# Shaping a nanobody against a clostridial acyl carrier protein

Our target is an acyl carrier protein from Clostridium, or possibly one domain of it. Proteins of this family typically ferry acyl chains between enzymes.

Target sequence: MNINEYNRFIKIIKEKLPPNFNNLEIKKYFTLSEDLMINSILFYSLLIDIEKNFNITFENVTMDADEYRTVGDLAQYITQLLEEEKSGVK

Our binder is a nanobody of 125 residues, numbered sequentially rather than by an antibody scheme.

Starting sequence: QVQLVESGGGVVQPGRSLRLSCAASGSISNIRFMGWYRQAPGKQRELVASILLRYGVTNYADSVKGRFTISRDNSKNTMYLQMNSLKPEDTAVYYCYALKKLSSEYTEQPYIEYWGQGTQVTVSS

Predicted starting complex, target first:
């Protein structure tokens, strides 16, 4: 994920957070659930917004509410999906 | 419920220092974020400084960077704002703020906001 793609990803995350987090630097080691308070409903909404923004499809993922899943984990998964589309690997 | 109690406000001359305290009590185990807001007369409330409690990550408004320091005593559930080199423009009511995480998976707002009553800081000759 290049810096422009990463900034877009962070912006989408911030739209799910309390407004007072707008100036917070989001660290890759922050957990989505515990640190950023993204519960199951918000997590699925986040995935939908990422799919639209990046023109990718998450599988019907039981990327369930893993309390340990971090911003970095999600960024890595998106990067893998973007690389698969660029290379034409299906 | 969470209660936030500020102390340490007062009247001081320009260039002096004040230290604000915010004691948190009640059901505080899931507070994730704390901060200080201020509101001058005729102005909107603005975030001055904040701290993400798990990691101690801080953020400051540009107008106070280098002069103000937010900190927390983990053992006392108390947050502090050290305000150095005070200016007349810092005159405001200062509010303690906390965000508590809710565990419900069924809400689009999984947090609750708590505010203190405010403490007046006046910087004048």
């Amino acid at each position: 994920m290049n810096i422009n793609e990463y900034n877009r990803f962070i912006k989408i995350i911030k739209e799910k957070l309390p407004p007072n987090f707008n100036n917070l630097e989001i660290k890759k080691y922050f957990t989505l659930s515990e640190d950023l308070m993204i519960n199951s409903i918000l997590f699925y909404s986040l995935l939908i917004d990422i799919e639209k923004n990046f023109n990718i499809t998450f599988e019907n993922v039981t990327m369930d509410a893993d309390e340990y899943r971090t911003v970095g984990d999600l960024a890595q998964y998106i990067t893998q999906l973007l690389e698969e589309e660029k290379s034409g690997v299906k | 419920q969470v209660q936030l109690v500020e102390s340490g406000g007062g009247v001081v001359q320009p260039g002096r220092s004040l230290r604000l305290s915010c004691a948190a009590s009640g059901s505080i185990s899931n507070i994730r974020f704390m901060g200080w807001y201020r509101q001058a007369p005729g102005k909107q409330r603005e975030l001055v400084a904040s701290i993400l409690l798990r990691y101690g990550v801080t953020n400051y408004a540009d107008s106070v960077k280098g002069r103000f320091t937010i900190s927390r005593d983990n053992s006392k559930n108390t947050m502090y704002l050290q305000m150095n080199s005070l200016k007349p423009e810092d005159t405001a009511v200062y509010y303690c703020y906390a965000l508590k995480k809710l565990s419900s998976e069924y809400t689009e707002q999984p947090y609750i906001e708590y505010w203190g009553q405010g403490t007046q800081v006046t910087v004048s000759s």

The site spans loops and helices. It includes the target's Pro18 to Leu24, the aromatic pair Tyr29 and Phe30, the acidic pair Glu34 and Asp35, and a stretch from Met37 to Leu42. All the structures are computed, and every binding outcome is inferred from them, with nothing measured. We compare each design with its parent, the best design up to that point.

## 1. E105W

We begin in CDR3, where the binder's Glu105 rests against the target's Ser40 and hydrogen-bonds to it, backbone included. Tryptophan here is predicted to impair binding, so we keep the starting design.

The variant has no reliable placement on the target, which leaves us without new contacts to inspect. A bulky indole probably cannot reproduce the hydrogen bonding of a slender, flexible side chain.

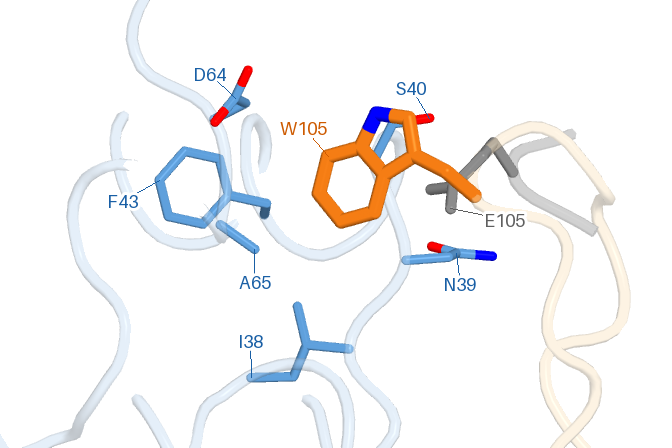
E105W near the target's Asn39, Ser40 and Phe43, with the old side chain gray, the new one orange and target residues blue. In every panel, a dashed line is a polar contact in that particular model; the discussion ignores those that don't recur across predictions.

## 2. Y111F

Further along CDR3, Tyr111 lies against the target's Pro18 and Met37, and phenylalanine removes just its hydroxyl. Predicted affinity is about the same, and the parent stays.

Phe111 keeps the contact with Pro18 but loses the one with Met37. The hydroxyl seems to contribute little here.

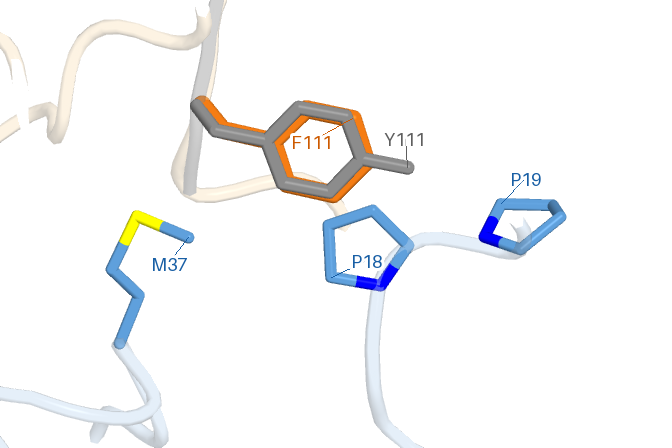
Y111F with the target's Pro18, Pro19 and Met37.

## 3. E105Y

Back at Glu105, the hydrogen-bonding partner of the target's Ser40, we try tyrosine. This design is predicted to bind worse and is set aside.

Its pose is uncertain. Tyrosine can form hydrogen bonds, but its hydroxyl sits at the end of a rigid ring, which may put it in the wrong place for Ser40.

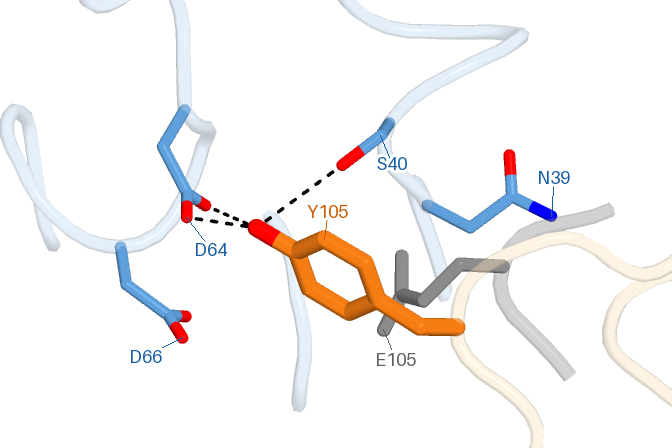
E105Y with the target's Asn39, Ser40, Asp64 and Asp66.

## 4. E105W+E108Y

Now tryptophan replaces Glu105 beside the target's Ser40, while tyrosine replaces Glu108, a CDR3 residue that only grazes the target's Ile41 and Leu42. Predicted affinity is much lower, and we keep neither substitution.

No dependable complex emerges. Trp105 is already unfavorable by itself, and two large rings close together may strain the loop further, but this design cannot tell us what Tyr108 does alone.

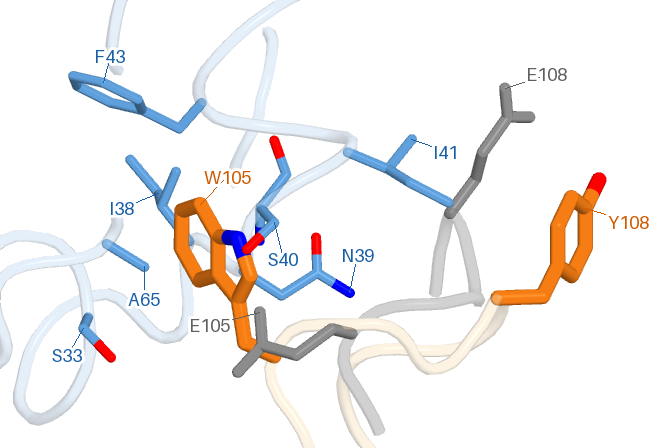
E105W+E108Y around the target's Asn39, Ser40 and Ile41.

## 5. E105Q+E108L

Take the same two glutamates, one bonded to the target's Ser40 and the other skimming Ile41 and Leu42, and make them glutamine and leucine. The pair is predicted to improve binding, and this design becomes the parent.

Gln105 preserves the interactions with Ser40 and adds a backbone-to-backbone hydrogen bond with Ile41, while Leu108 settles against Ile41. Plausibly, glutamine offers glutamate's shape without its charge, and leucine suits a nonpolar neighbor. Since they arrive together, we cannot divide the credit.

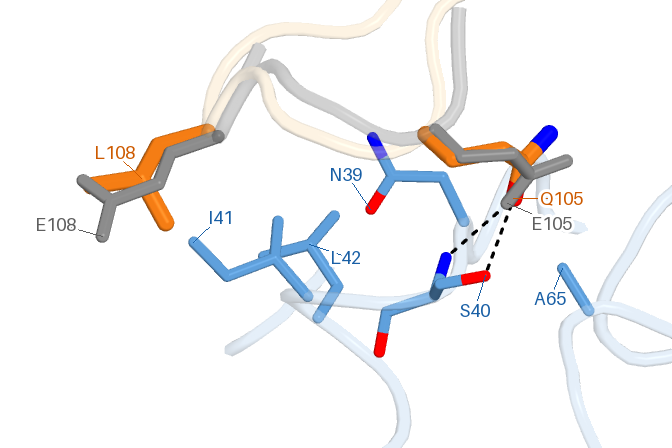
E105Q+E108L with the target's Ser40, Ile41 and Leu42.

## 6. L99G

In this parent, Leu99 of CDR3 leans on the target's Pro18. Removing its side chain is predicted to impair binding, so leucine stays.

Gly99 makes no consistent contact with the target. The binder's Phe33 picks up the target's Pro18 and Met37, but the binder's Tyr37 loses a hydrogen bond to the target's Asn20. Glycine probably leaves a gap that its neighbors fill imperfectly, and it may also loosen the loop.

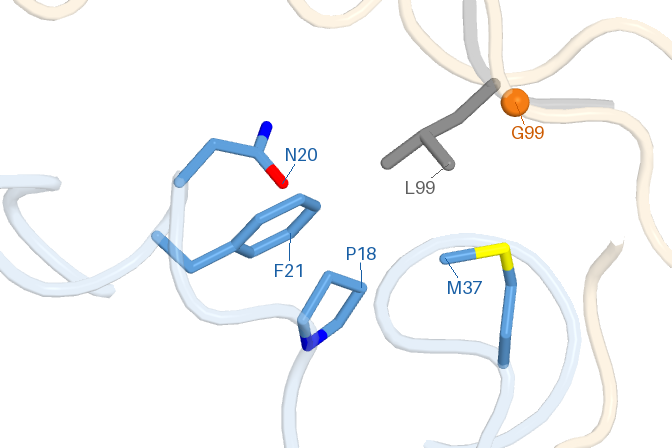
L99G with the target's Pro18, Asn20, Phe21 and Met37.

## 7. Y55R+P110L

Here we change two loops. Tyr55 in CDR2 lies against the target's Tyr29, Phe30 and Asp35, and Pro110 in CDR3 against its Asn39 and Leu42. With arginine and leucine in their places, the design is predicted to bind much worse and is dropped.

We have no trustworthy pose. Arginine brings charge to a largely aromatic patch, and leucine gives up proline's backbone constraint. Either could be responsible.

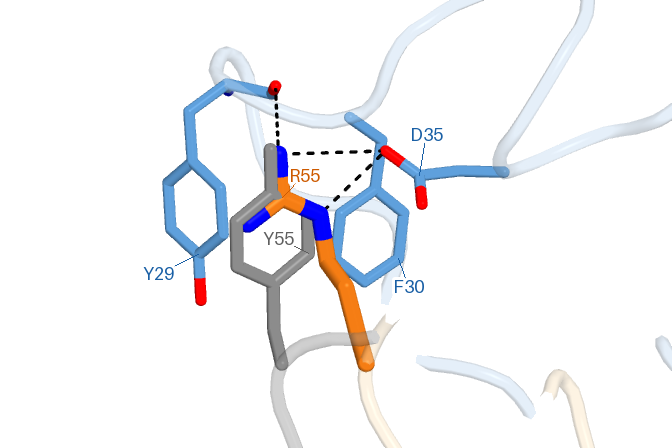
Y55R with the target's Tyr29, Phe30 and Asp35.

## 8. P110I

This time only Pro110 changes, trading its ring beside the target's Asn39 and Leu42 for isoleucine. Predicted affinity falls sharply, and we retain proline.

The binder again lacks a well-defined position. Isoleucine is nonpolar too, so hydrophobicity alone is apparently not enough. Proline's compact ring may hold CDR3 in the shape that this surface accepts.

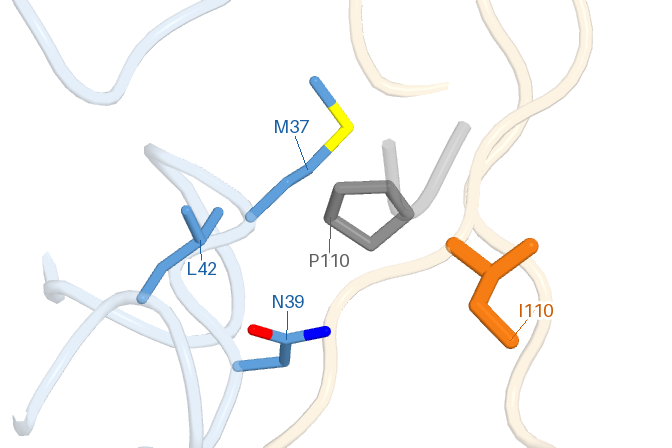
P110I with the target's Met37, Asn39 and Leu42.

## 9. R32Y+K101I

Arg32 in CDR1 and Lys101 in CDR3 both form salt bridges with the target's Glu34 and touch its Met37. Arg32 also hydrogen-bonds to the Glu34 backbone. Substituting tyrosine and isoleucine is predicted to impair binding severely, so the parent stands.

The modelled docking is unreliable. A likely reason is that Glu34 loses both positive partners at once, though we cannot say whether one would suffice.

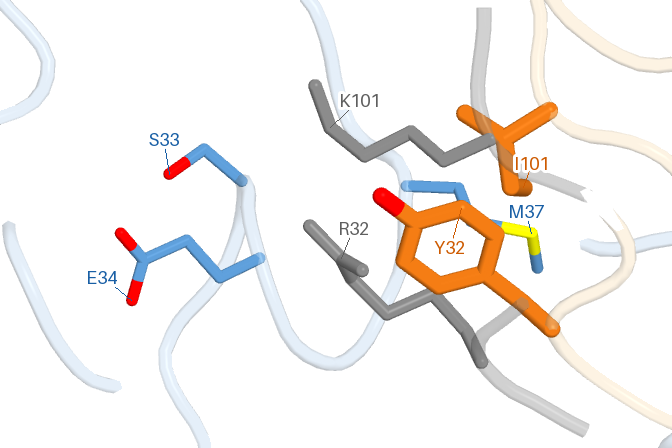
R32Y+K101I with the target's Ser33, Glu34 and Met37.

## 10. E113L

Glu113, late in CDR3, only brushes the target's Asn20. With leucine there, predicted affinity is essentially unchanged, and we keep the parent.

Leu113 is just as peripheral. Elsewhere in the binder, Leu99 gains contact with Asn20, while Tyr97 loses its hydrogen bond to that residue. These shifts may offset each other, or simply matter little.

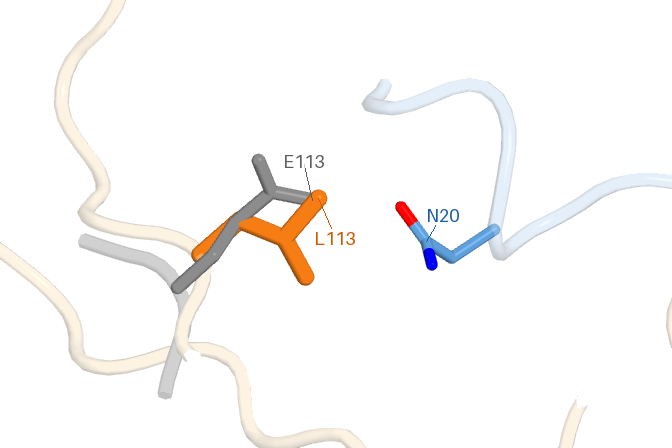
E113L beside the target's Asn20.

## 11. R54K+N59A

In CDR2, Arg54 forms a salt bridge with the target's Asp35, and Asn59 touches the target's Asn23 and hydrogen-bonds to its backbone. The design with lysine and alanine is predicted to bind about equally well and is not carried forward.

Lys54 maintains the salt bridge. Ala59 gives up the hydrogen bond but contacts both Asn23 and Leu24. This looks like an even exchange, with the positive charge conserved.

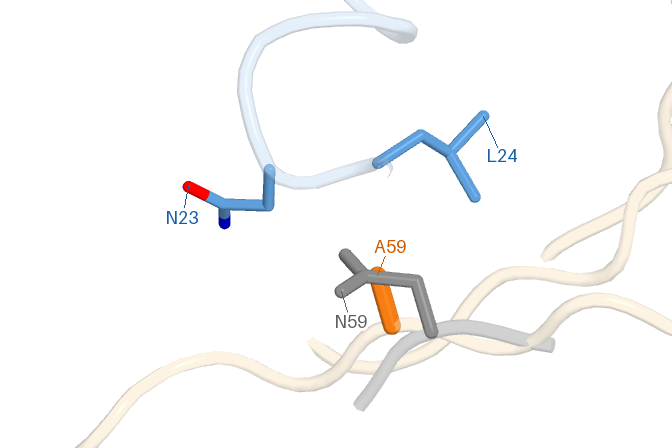
N59A with the target's Asn23 and Leu24.

## 12. L108Y

We return to Leu108, which sits against the target's Ile41, and enlarge it to tyrosine. Predicted binding holds level, so leucine remains.

Tyr108 reaches Leu42 as well as Ile41, but the extra contact brings no evident benefit. There is room for a ring here, which suggests that design 4 suffers from Trp105 or from the combination.

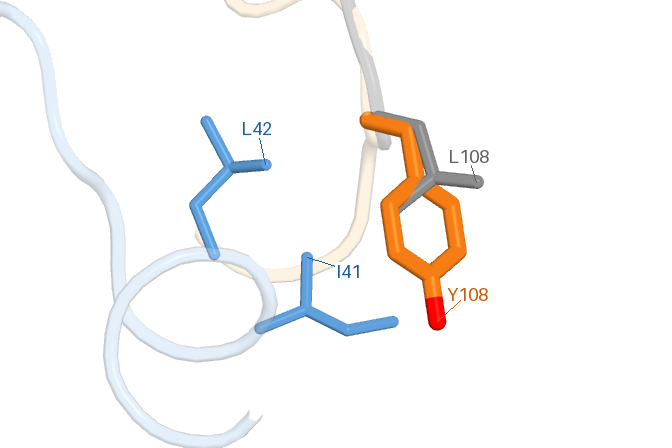
L108Y with the target's Ile41 and Leu42.

## 13. Y97L

At the base of CDR3, Tyr97 presses against the target's Asn20 and hydrogen-bonds to it. Leucine here is predicted to improve binding greatly, and we have a new parent.

Leu97 makes only glancing contact with Asn20, while the binder's Leu99 now meets that residue. Perhaps removing the large ring lets the surfaces seat more comfortably. The contacts alone don't explain the size of the gain, since design 10 shows a similar shift without benefit.

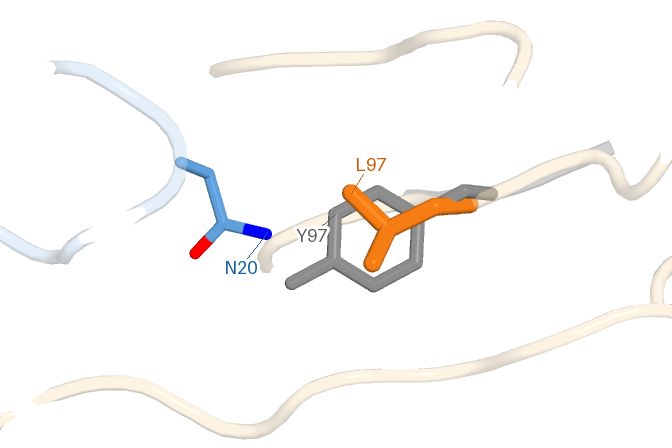
Y97L beside the target's Asn20.

## 14. F33D+Y55S

Phe33 in CDR1 contacts the target's Asn20 and Phe21, and Tyr55 in CDR2 covers its Tyr29, Phe30 and Asp35. Changing them to aspartate and serine gives a far lower predicted affinity, and both substitutions are discarded.

No convincing pose is found. Small polar groups probably leave the target's aromatic rings poorly covered, and aspartate adds negative charge near an already acidic site. We cannot separate the two effects.

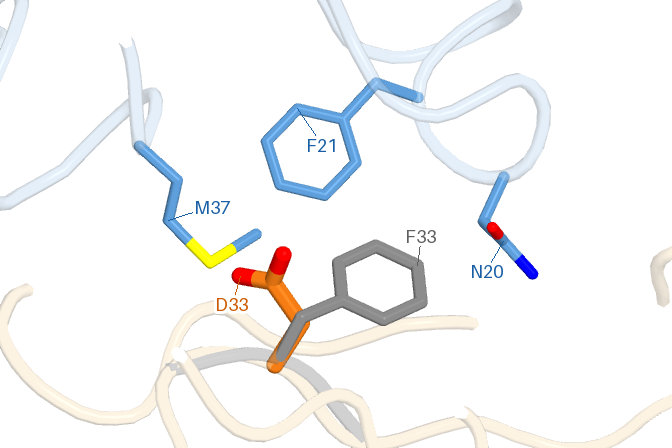
F33D with the target's Asn20, Phe21 and Met37.

## 15. I112R

Ile112 in CDR3 has no persistent contact with the target. Arginine leaves predicted binding much as it is, and the parent is unchanged.

Arg112 finds no lasting partner either. The position seems to lie outside the interface, where even a large change in chemistry can have little effect.

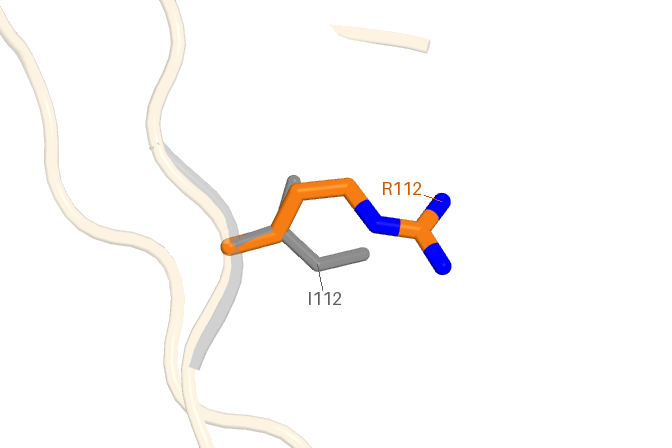
I112R, with no target residue close enough to be drawn.

## 16. Y55V

Now Tyr55 changes by itself, with valine replacing the ring that meets the target's Tyr29, Phe30 and Asp35. This design is predicted to bind better and takes over as the parent.

Val55 keeps the contacts with Tyr29 and Phe30 and lets go of Asp35, which still pairs with the binder's Arg54. A compact nonpolar group may fit the aromatic pair without crowding the acid. Arginine and serine lack that character, although we have seen them only alongside other substitutions.

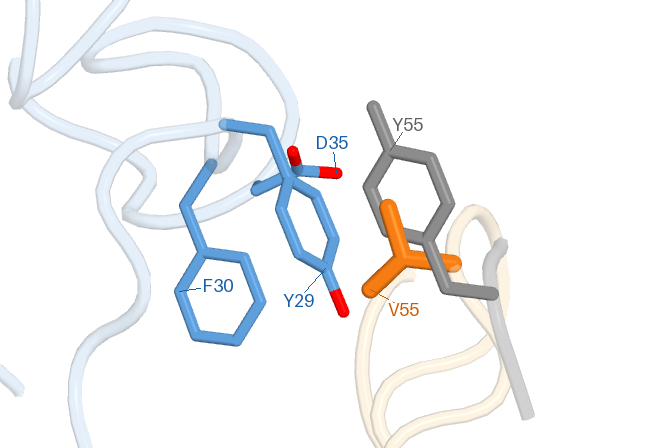
Y55V with the target's Tyr29, Phe30 and Asp35.

## 17. L52R+L108I

Leu52 in CDR2 nestles among the target's Phe21, Phe30 and Asp35, while Leu108 in CDR3 rests on its Ile41. With arginine at 52 and isoleucine at 108, predicted affinity is far lower, and we stay with the parent.

The complex cannot be modelled with confidence. Arginine is the likelier culprit, because it puts a long, charged side chain between aromatic rings, whereas position 108 tolerates even tyrosine. Neither substitution is tested alone, however.

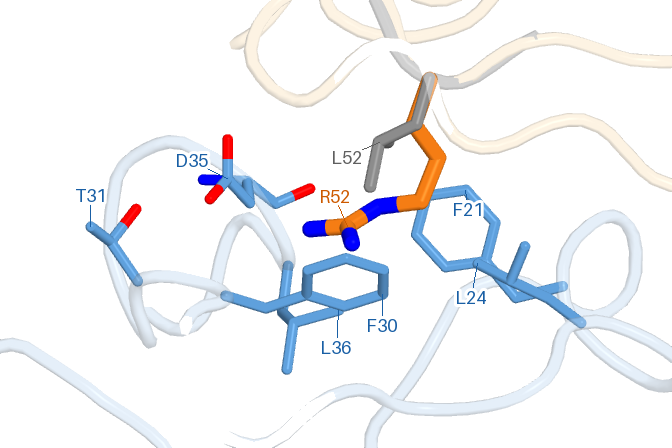
L52R with the target's Phe21, Phe30 and Asp35.

## What this target wants

The best design overall is design 16, which carries Y55V+Y97L+E105Q+E108L. It is predicted to bind far better than the starting nanobody, and its interface is modelled with confidence.

Final sequence: QVQLVESGGGVVQPGRSLRLSCAASGSISNIRFMGWYRQAPGKQRELVASILLRVGVTNYADSVKGRFTISRDNSKNTMYLQMNSLKPEDTAVYYCLALKKLSSQYTLQPYIEYWGQGTQVTVSS

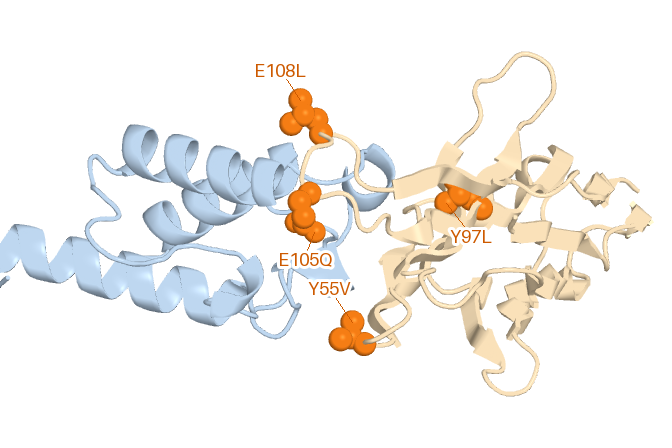
The whole final complex, with the target pale blue, the binder pale orange and the side chains that differ from the start as orange spheres.

The predictions favor nonpolar cover for the target's Pro18, Phe21, Tyr29, Phe30 and Met37. The binder supplies it through Phe33, Leu52, Val55, Val57, Leu99 and an aromatic ring at 111. Smaller can be better: valine at 55 and leucine at 97 are both preferred to tyrosine, even though the latter change gives up a hydrogen bond.

They also favor keeping positive side chains by the target's acids. Arg32 forms a salt bridge with Glu34, with Lys101 alongside, and either arginine or lysine at 54 can pair with Asp35.

Along the target's Asn39 to Leu42, the preferred CDR3 combines a slender polar glutamine at 105, a nonpolar partner for Ile41 at 108 and proline at 110. The backbones of the binder's Ser104 and Thr107 add hydrogen bonds to Asn39. Positions 112 and 113 appear to offer little.

Finally, the predictions argue against large rings at 105, glycine at 99 and replacing Pro110. Less certainly, because the evidence comes from paired substitutions, they warn against removing both positive charges near Glu34, and against placing charged or small polar groups at the binder's positions 33, 52 and 55.